Student: A tyrosine stands out among the leucines and valines at this site on the target, a nuclear transport factor 2 family protein from Aliikangiella.

Target sequence: MILDKFKKLYHDLDSSNIDIIESVYAADIEFTDPFHRVDGLQALKEYFQGMYSNVKAISFEFGESIAEGNTYFIHWVMKLSHPKLNGGKEITVPGATYLKVNESQQVIFHRDYFDAGVMLYEQLPVLGGLVKLIKRRL

Starting minibinder: MLSEEEKKEIAKKAIEQLVLAADIMEELVKGSGDTKFYKIHAYLVALIIYLFLKSEGFLDEELKEQFEKLIEKLKKKIENN

The two are predicted to dock like this:
């Protein structure tokens, strides 16, 4: 139930309809990813507004999921286009999301796990090459 | 084998791309909550790249100064958040 709503939300979401996240997220949502933490639904709307307004395109392909009680784990692949990354061409970033829901089936905790280096640093030609070279020496 | 000119060009582009990466992340997270993790991550990546390029002889004194200014700017962003 919540898992289907979650997947549908991210299928439908764009910069013109950010308020639809209310269908999934509780007012006291705690949202975390490799870069930052966002507390509260209003702050989350501001984050998504900025994200969806500044990318050329973003979408998710959802894979396997595991549910136990009020806890969910969802594998996905993010497809991202940003005009300053990879020449504006699509980037694929595998990741996963951990969710906790309340008794009303609203998400109260959301944490994304993905490789920030793949998303950003490895998409830049010189910097990506240096990162790979350093990794090989370690 | 890289020439001295090629090494300097790589170092210049590394600075530019570290700035670009930081700008893109700030753009994407603008107006959101606690961004300390991204700022720490950006600082550590810049520091590691700097130390590597320095140890490999890619940096003249001007480029060392530019890199050190970038690293200090990133560090201050962590402290000012």

How does the binder meet that tyrosine?

Tutor: Binder A21, H41 and V45, from the first two helices, lie against it at target position Y121. All structures and binding outcomes here are computed, not measured.

Student: Binder L20 rests on target K84, and I48 on target I134. Is L20W with I48L predicted to be enhancing, neutral or detrimental for affinity?

Tutor: Detrimental. The mutant has no reliable placement on the target, so contacts cannot tell us which replacement is responsible.

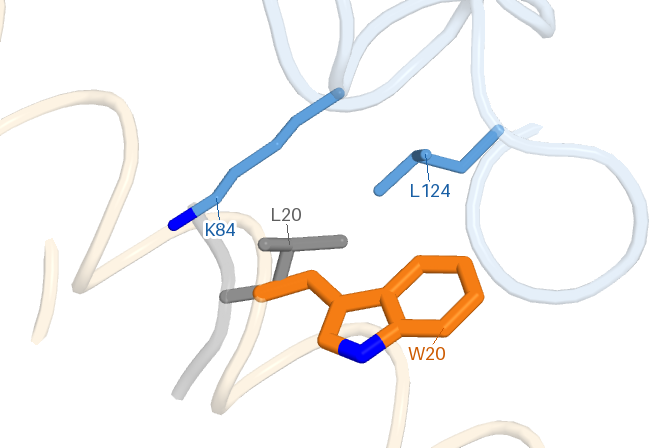
L20W near target K84 and L124, with the old side chain gray, the new one orange and target residues blue. Only one of the repeated predictions is pictured each time, with dashes for its possible hydrogen bonds; a bond that most other predictions lack is treated as absent in the text.

Student: Binder V45 touches target Y121. Is V45Y a predicted upgrade?

Tutor: Yes, and it becomes the best design so far. The tyrosine keeps Y121 and reaches target G117 and V131, probably covering greasy surface that valine is too short for.

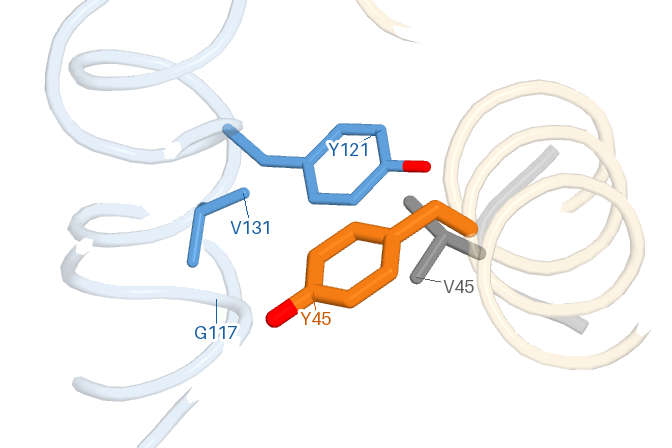
V45Y with target G117, Y121 and V131.

Student: Binder A14 grazes target V126, L127 and L130, while loop residue T35 grazes target F35 and H36. A14L with T35I would impair recognition. True?

Tutor: True, severely, in the prediction. No dependable complex emerges. Light contact may not mean spare room, though neither replacement is tested alone.

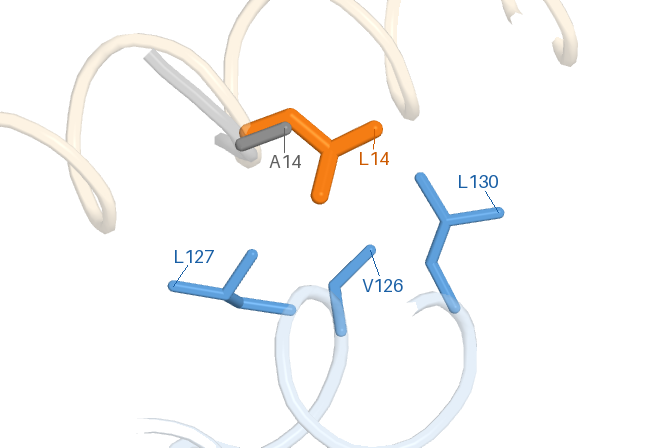
A14L with target V126, L127 and L130.

Student: Binder G31, in the loop, skims target E46 and Y47. How would you classify G31S?

Tutor: Neutral, as modelled, so glycine stays. Serine only brushes target A43 and Y47, apparently adding little.

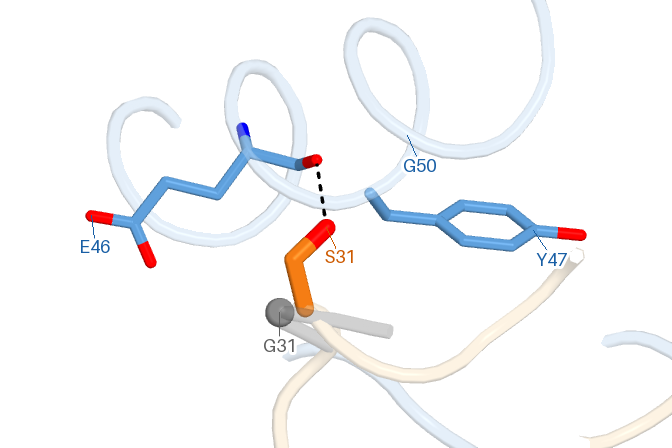
G31S with target E46, Y47 and G50.

Student: Binder I10 lies against target L130. Is I10F an upgrade?

Tutor: No, a predicted downgrade. The ring adds target V126, but binder Y45 loses target G117. Extra bulk here may shift the packing elsewhere.

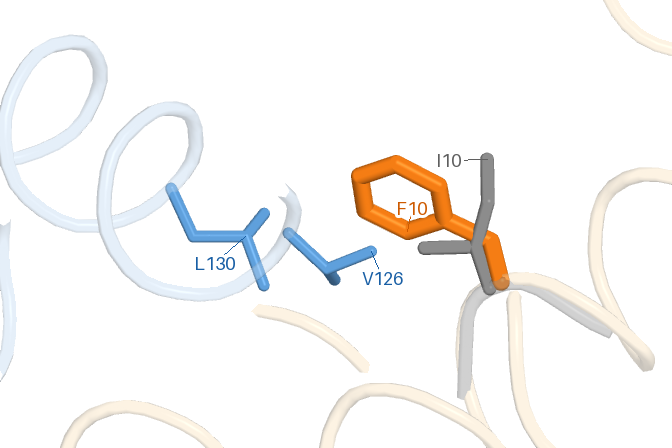
I10F with target V126 and L130.

Student: Binder Y38 touches target F35 and shares a backbone hydrogen bond with it; I78, in the third helix, has no lasting target contact. Would Y38A with I78V impair recognition?

Tutor: No, predicted recognition improves, and both are carried forward. Alanine keeps the packing and the bond, suggesting the ring is dispensable. Binder E27 loses a bond to target N54, and V29 leaves target Y47, so the contacts don't explain the gain.

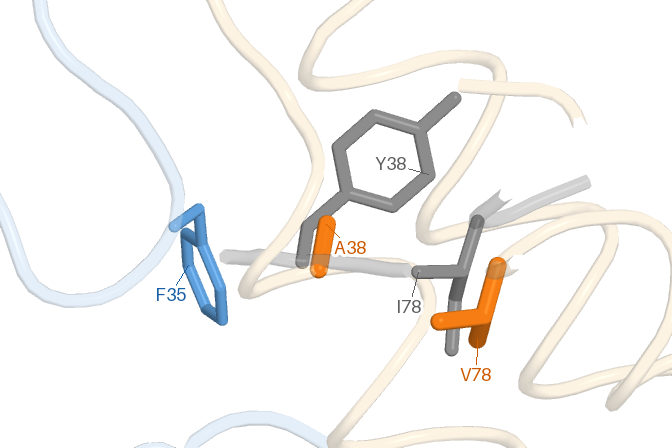
Y38A and I78V, with target F35.

Student: Binder A42 hydrogen-bonds to target Y121 through its backbone, and I48 just reaches target I134. Where do you class A42L with I48R?

Tutor: Strongly detrimental, by prediction. Leucine packs against Y121, arginine against I134, and binder H41 gains a bond to Y121. Crowding the tyrosine or placing a charge on a greasy patch could outweigh those additions.

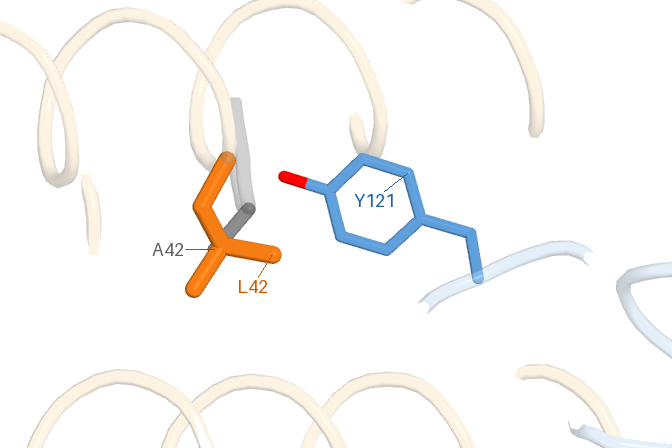
A42L with target Y121.

Student: Binder M25 sits against target F35 and L120. Is M25L an upgrade?

Tutor: Yes, a predicted upgrade, and we keep it. Leucine holds both partners, and binder H41 now meets target F35. The less flexible side chain may fill this hydrophobic spot more neatly.

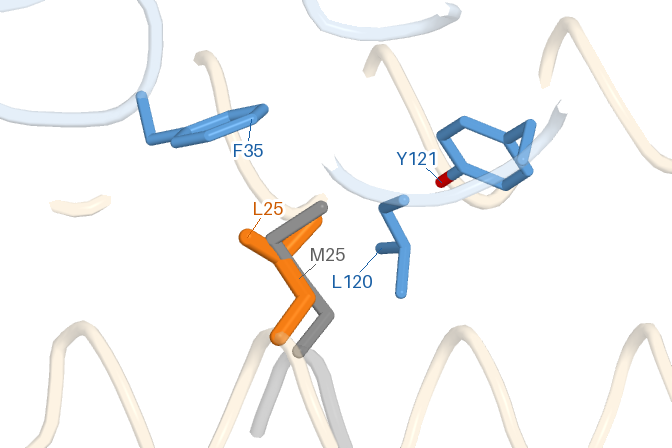
M25L with target F35, L120 and Y121.

Student: Binder A21 nestles against target L120 and Y121, and Y45 against target Y121 and V131. A21W with Y45K would impair recognition. True?

Tutor: True, predicted recognition falls sharply, with no trustworthy binding arrangement. Tryptophan may not fit alanine's space, and lysine trades a ring for a charge; either could be costly.

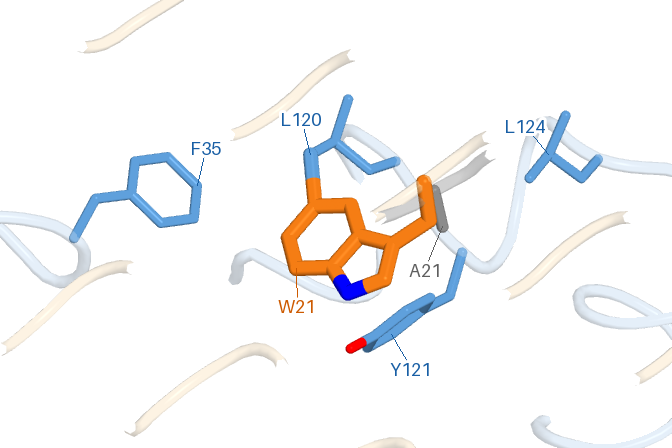
A21W with target F35, L120, Y121 and L124.

Student: Take binder A21 again, along with L28, which grazes target Y47, M51, V55, H82 and M119. Is A21P with L28S enhancing, neutral or detrimental?

Tutor: Detrimental, as computed. Proline adds target L124 and serine touches M51, but binder L20, I24 and E27 lose target K84, L120 and N54, respectively. Proline may distort the helix, though serine also removes hydrophobic bulk.

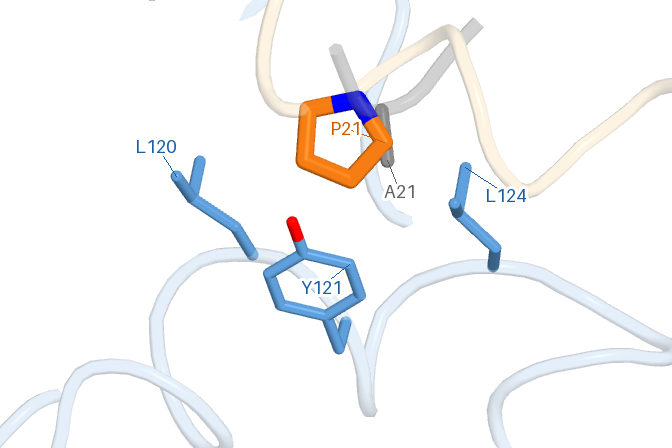
A21P with target L120, Y121 and L124.

Student: Binder K13 touches target V126, and F52 spans target L133, I134 and R137. Is K13E with F52I an upgrade?

Tutor: No, a large predicted downgrade. Glutamate retains V126, but isoleucine reaches only I134. Losing the ring's coverage is a plausible cause, although the charge reversal could contribute.

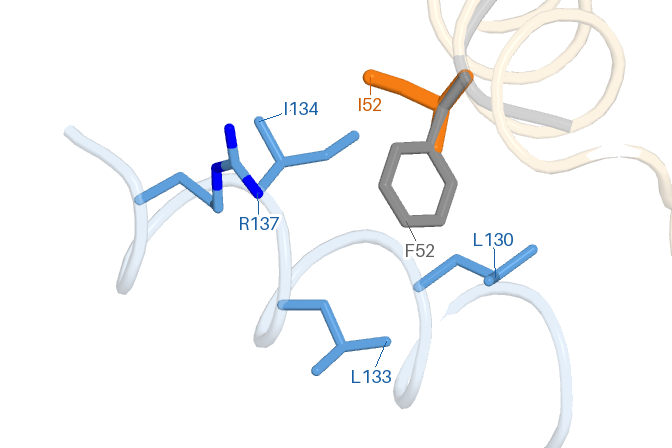
F52I with target L130, L133, I134 and R137.

Student: Binder Q17 lies along target L124 through L127, hydrogen-bonding to the backbone of V126 and L127. Binder S32 bonds to target E46. Would Q17E with S32L impair recognition?

Tutor: Yes, it is predicted to suffer. Glutamate keeps glutamine's contacts, and leucine rests on target H36, E46 and Y47. However, backbone bonds from binder D34 to target R37 and binder A38 to target F35 disappear, suggesting a displaced loop.

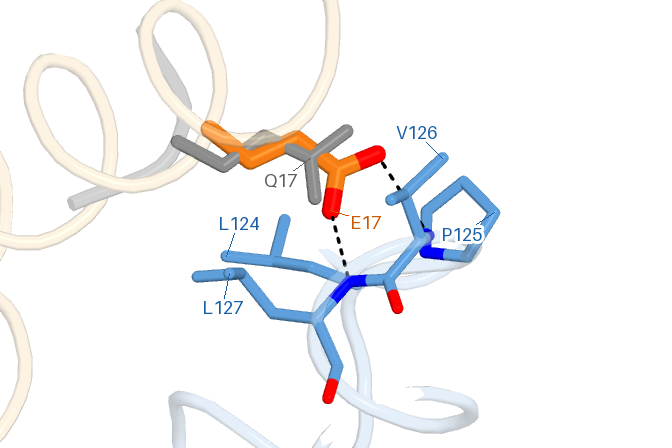
Q17E with target L124, P125, V126 and L127.

Student: Binder G33 lightly touches target R37 and V38. How do you classify G33Q?

Tutor: Strongly detrimental in the prediction, despite new hydrogen bonds to the backbone of target R37 and D39. Binder T35 loses target H36, but the contacts hardly explain so large a drop. The loop may need glycine's flexibility.

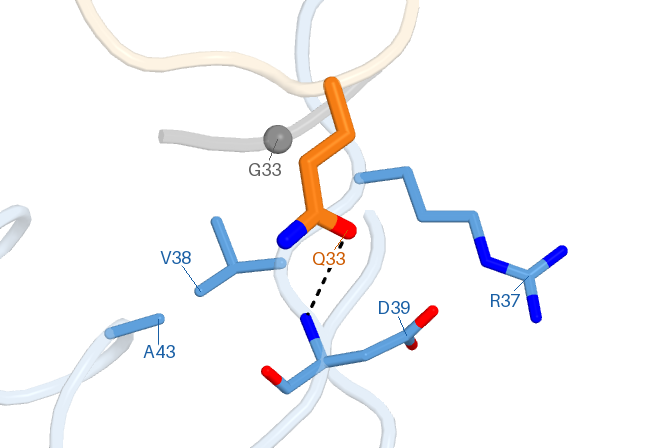
G33Q with target R37, V38, D39 and A43.

Student: Binder L20 still rests on target K84, and L28 has only its glancing contacts. Is L20R with L28Y an upgrade?

Tutor: No, more of a predicted sidegrade, and it isn't kept. Tyrosine bonds to target D33 and Y47 and packs against target F35 and M119, while arginine merely skims K84 and L124. Gains and losses may cancel.

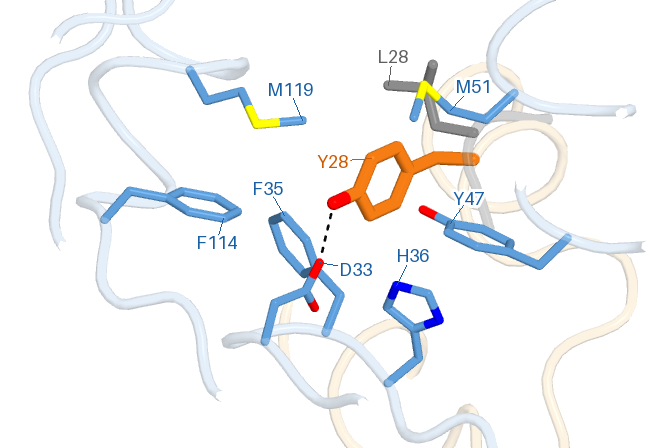
L28Y with target D33, F35, Y47 and M119.

Student: Binder V29 touches target H36, and Y45 covers target Y121 and V131. V29T with Y45M would impair recognition. True?

Tutor: True, according to the prediction. Threonine keeps H36, but methionine holds only Y121. That fits the idea that reaching V131 matters, though threonine's polarity may also cost something.

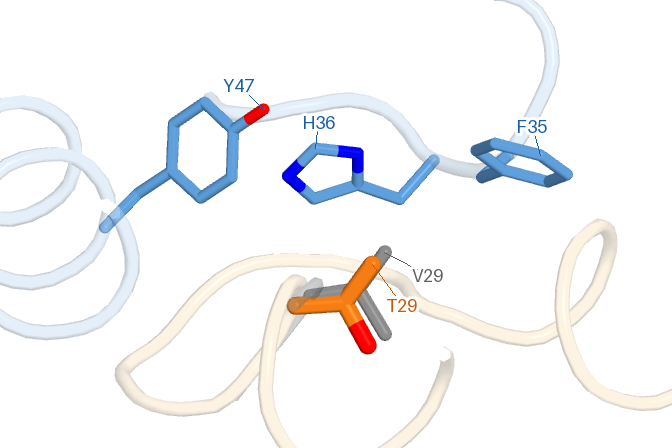
V29T with target F35, H36 and Y47.

Student: Back to binder Q17, with its bonds to the target backbone at V126 and L127. Which class does Q17L fall into?

Tutor: Strongly detrimental, as modelled, with no credible docked structure. Leucine cannot make those bonds, which glutamine and glutamate both can. Greasy as the surroundings are, that backbone seems to need a polar partner.

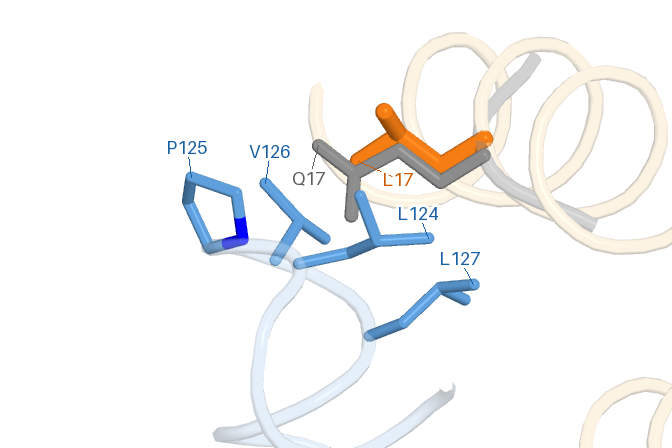
Q17L with target L124, P125, V126 and L127.

Student: Binder I24 fits among target H82, K84, L85 and L120. Is I24V an upgrade?

Tutor: No, a predicted downgrade. Valine keeps the same neighbors, though binder T35 loses target H36. With a methyl group missing, it probably fills the hollow less well.

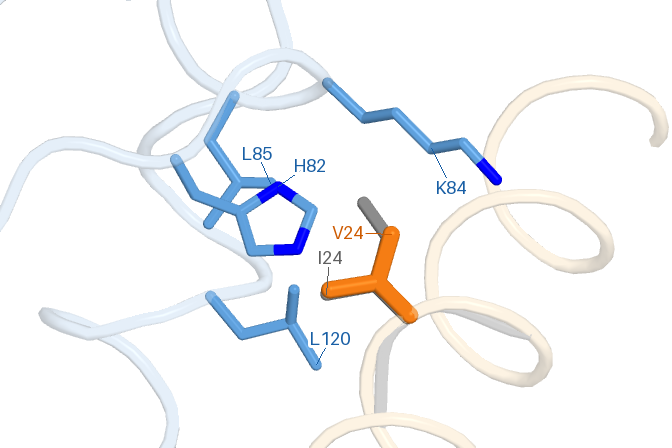
I24V with target H82, K84, L85 and L120.

Student: Binder L28 only grazes target M119 and its other neighbors, and L74, in the third helix, has no steady partner on the target. Would L28M with L74F impair recognition?

Tutor: No, predicted recognition improves, making this the best design so far. Methionine settles against M119, while F74 stays off the interface. Binder S32 and G33 gain bonds to target H36 and R37, though I24 loses target H82 and other packing slips. Methionine's reach may help, but phenylalanine could act through the binder's fold.

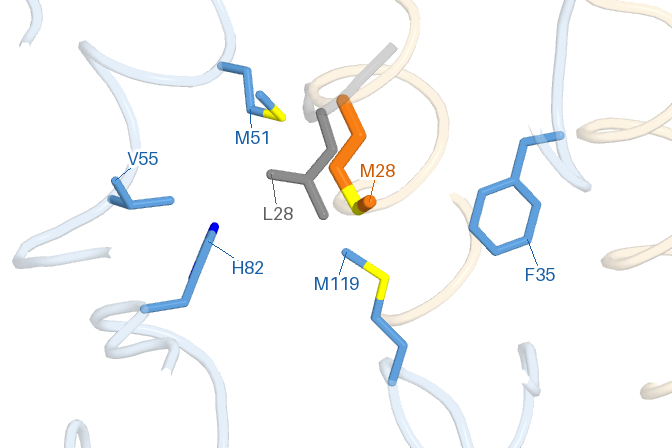
L28M with target F35, M51, H82 and M119.

Student: Binder A42 now just brushes target Y121, and E56 forms a salt bridge with target R137. Is A42L with E56D enhancing, neutral or detrimental?

Tutor: Strongly detrimental, as predicted. Aspartate keeps the bridge and leucine packs against Y121, but binder S32, D34 and F37 lose contacts with target H36, R37 and F35, respectively. Both mutants containing A42L fare badly, which suggests crowding without isolating it.

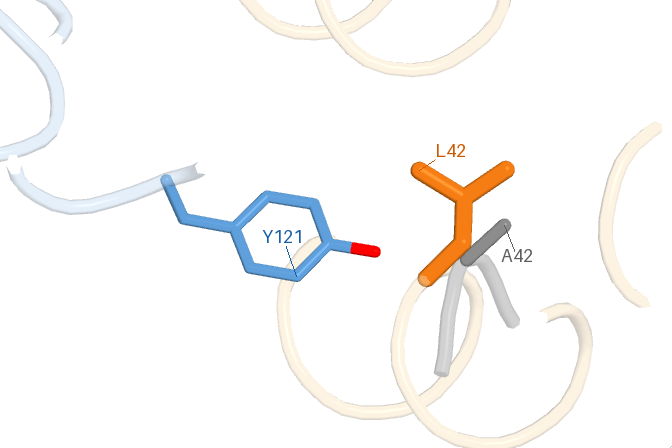
A42L with target Y121.

Student: Which design comes out best overall?

Tutor: The one carrying M25L, L28M, Y38A, V45Y, L74F and I78V. Its modelled interface is confident, and it is predicted to bind far better than the start.

Final sequence: MLSEEEKKEIAKKAIEQLVLAADILEEMVKGSGDTKFAKIHAYLYALIIYLFLKSEGFLDEELKEQFEKLIEKFKKKVENN

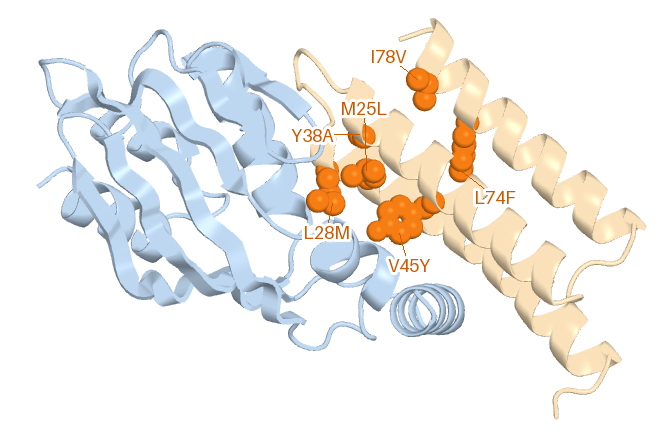
The whole final complex, with the target pale blue, the binder pale orange and side chains that differ from the start as orange spheres.

Student: What does this target want from a binder?

Tutor: The predictions favor well-fitted hydrophobic packing around a polar anchor, binder Q17, which bonds to the target backbone at V126 and L127. Single replacements support that glutamine, tyrosine at 45 over target Y121 and V131, leucine at 25 against target F35 and L120, isoleucine at 10 and 24, and glycine at 33, in the loop that pairs with target R37.

Paired replacements suggest, less firmly, small residues at binder positions 14, 21, 38 and 42, methionine at 28 against target M119, and phenylalanine at 52 beside the salt bridge from E56 to target R137. The predictions disfavor a greasy residue at 17, extra bulk in snug spaces and, tentatively, charges facing the hydrophobic patch. Added contacts alone are no guarantee of better predicted binding.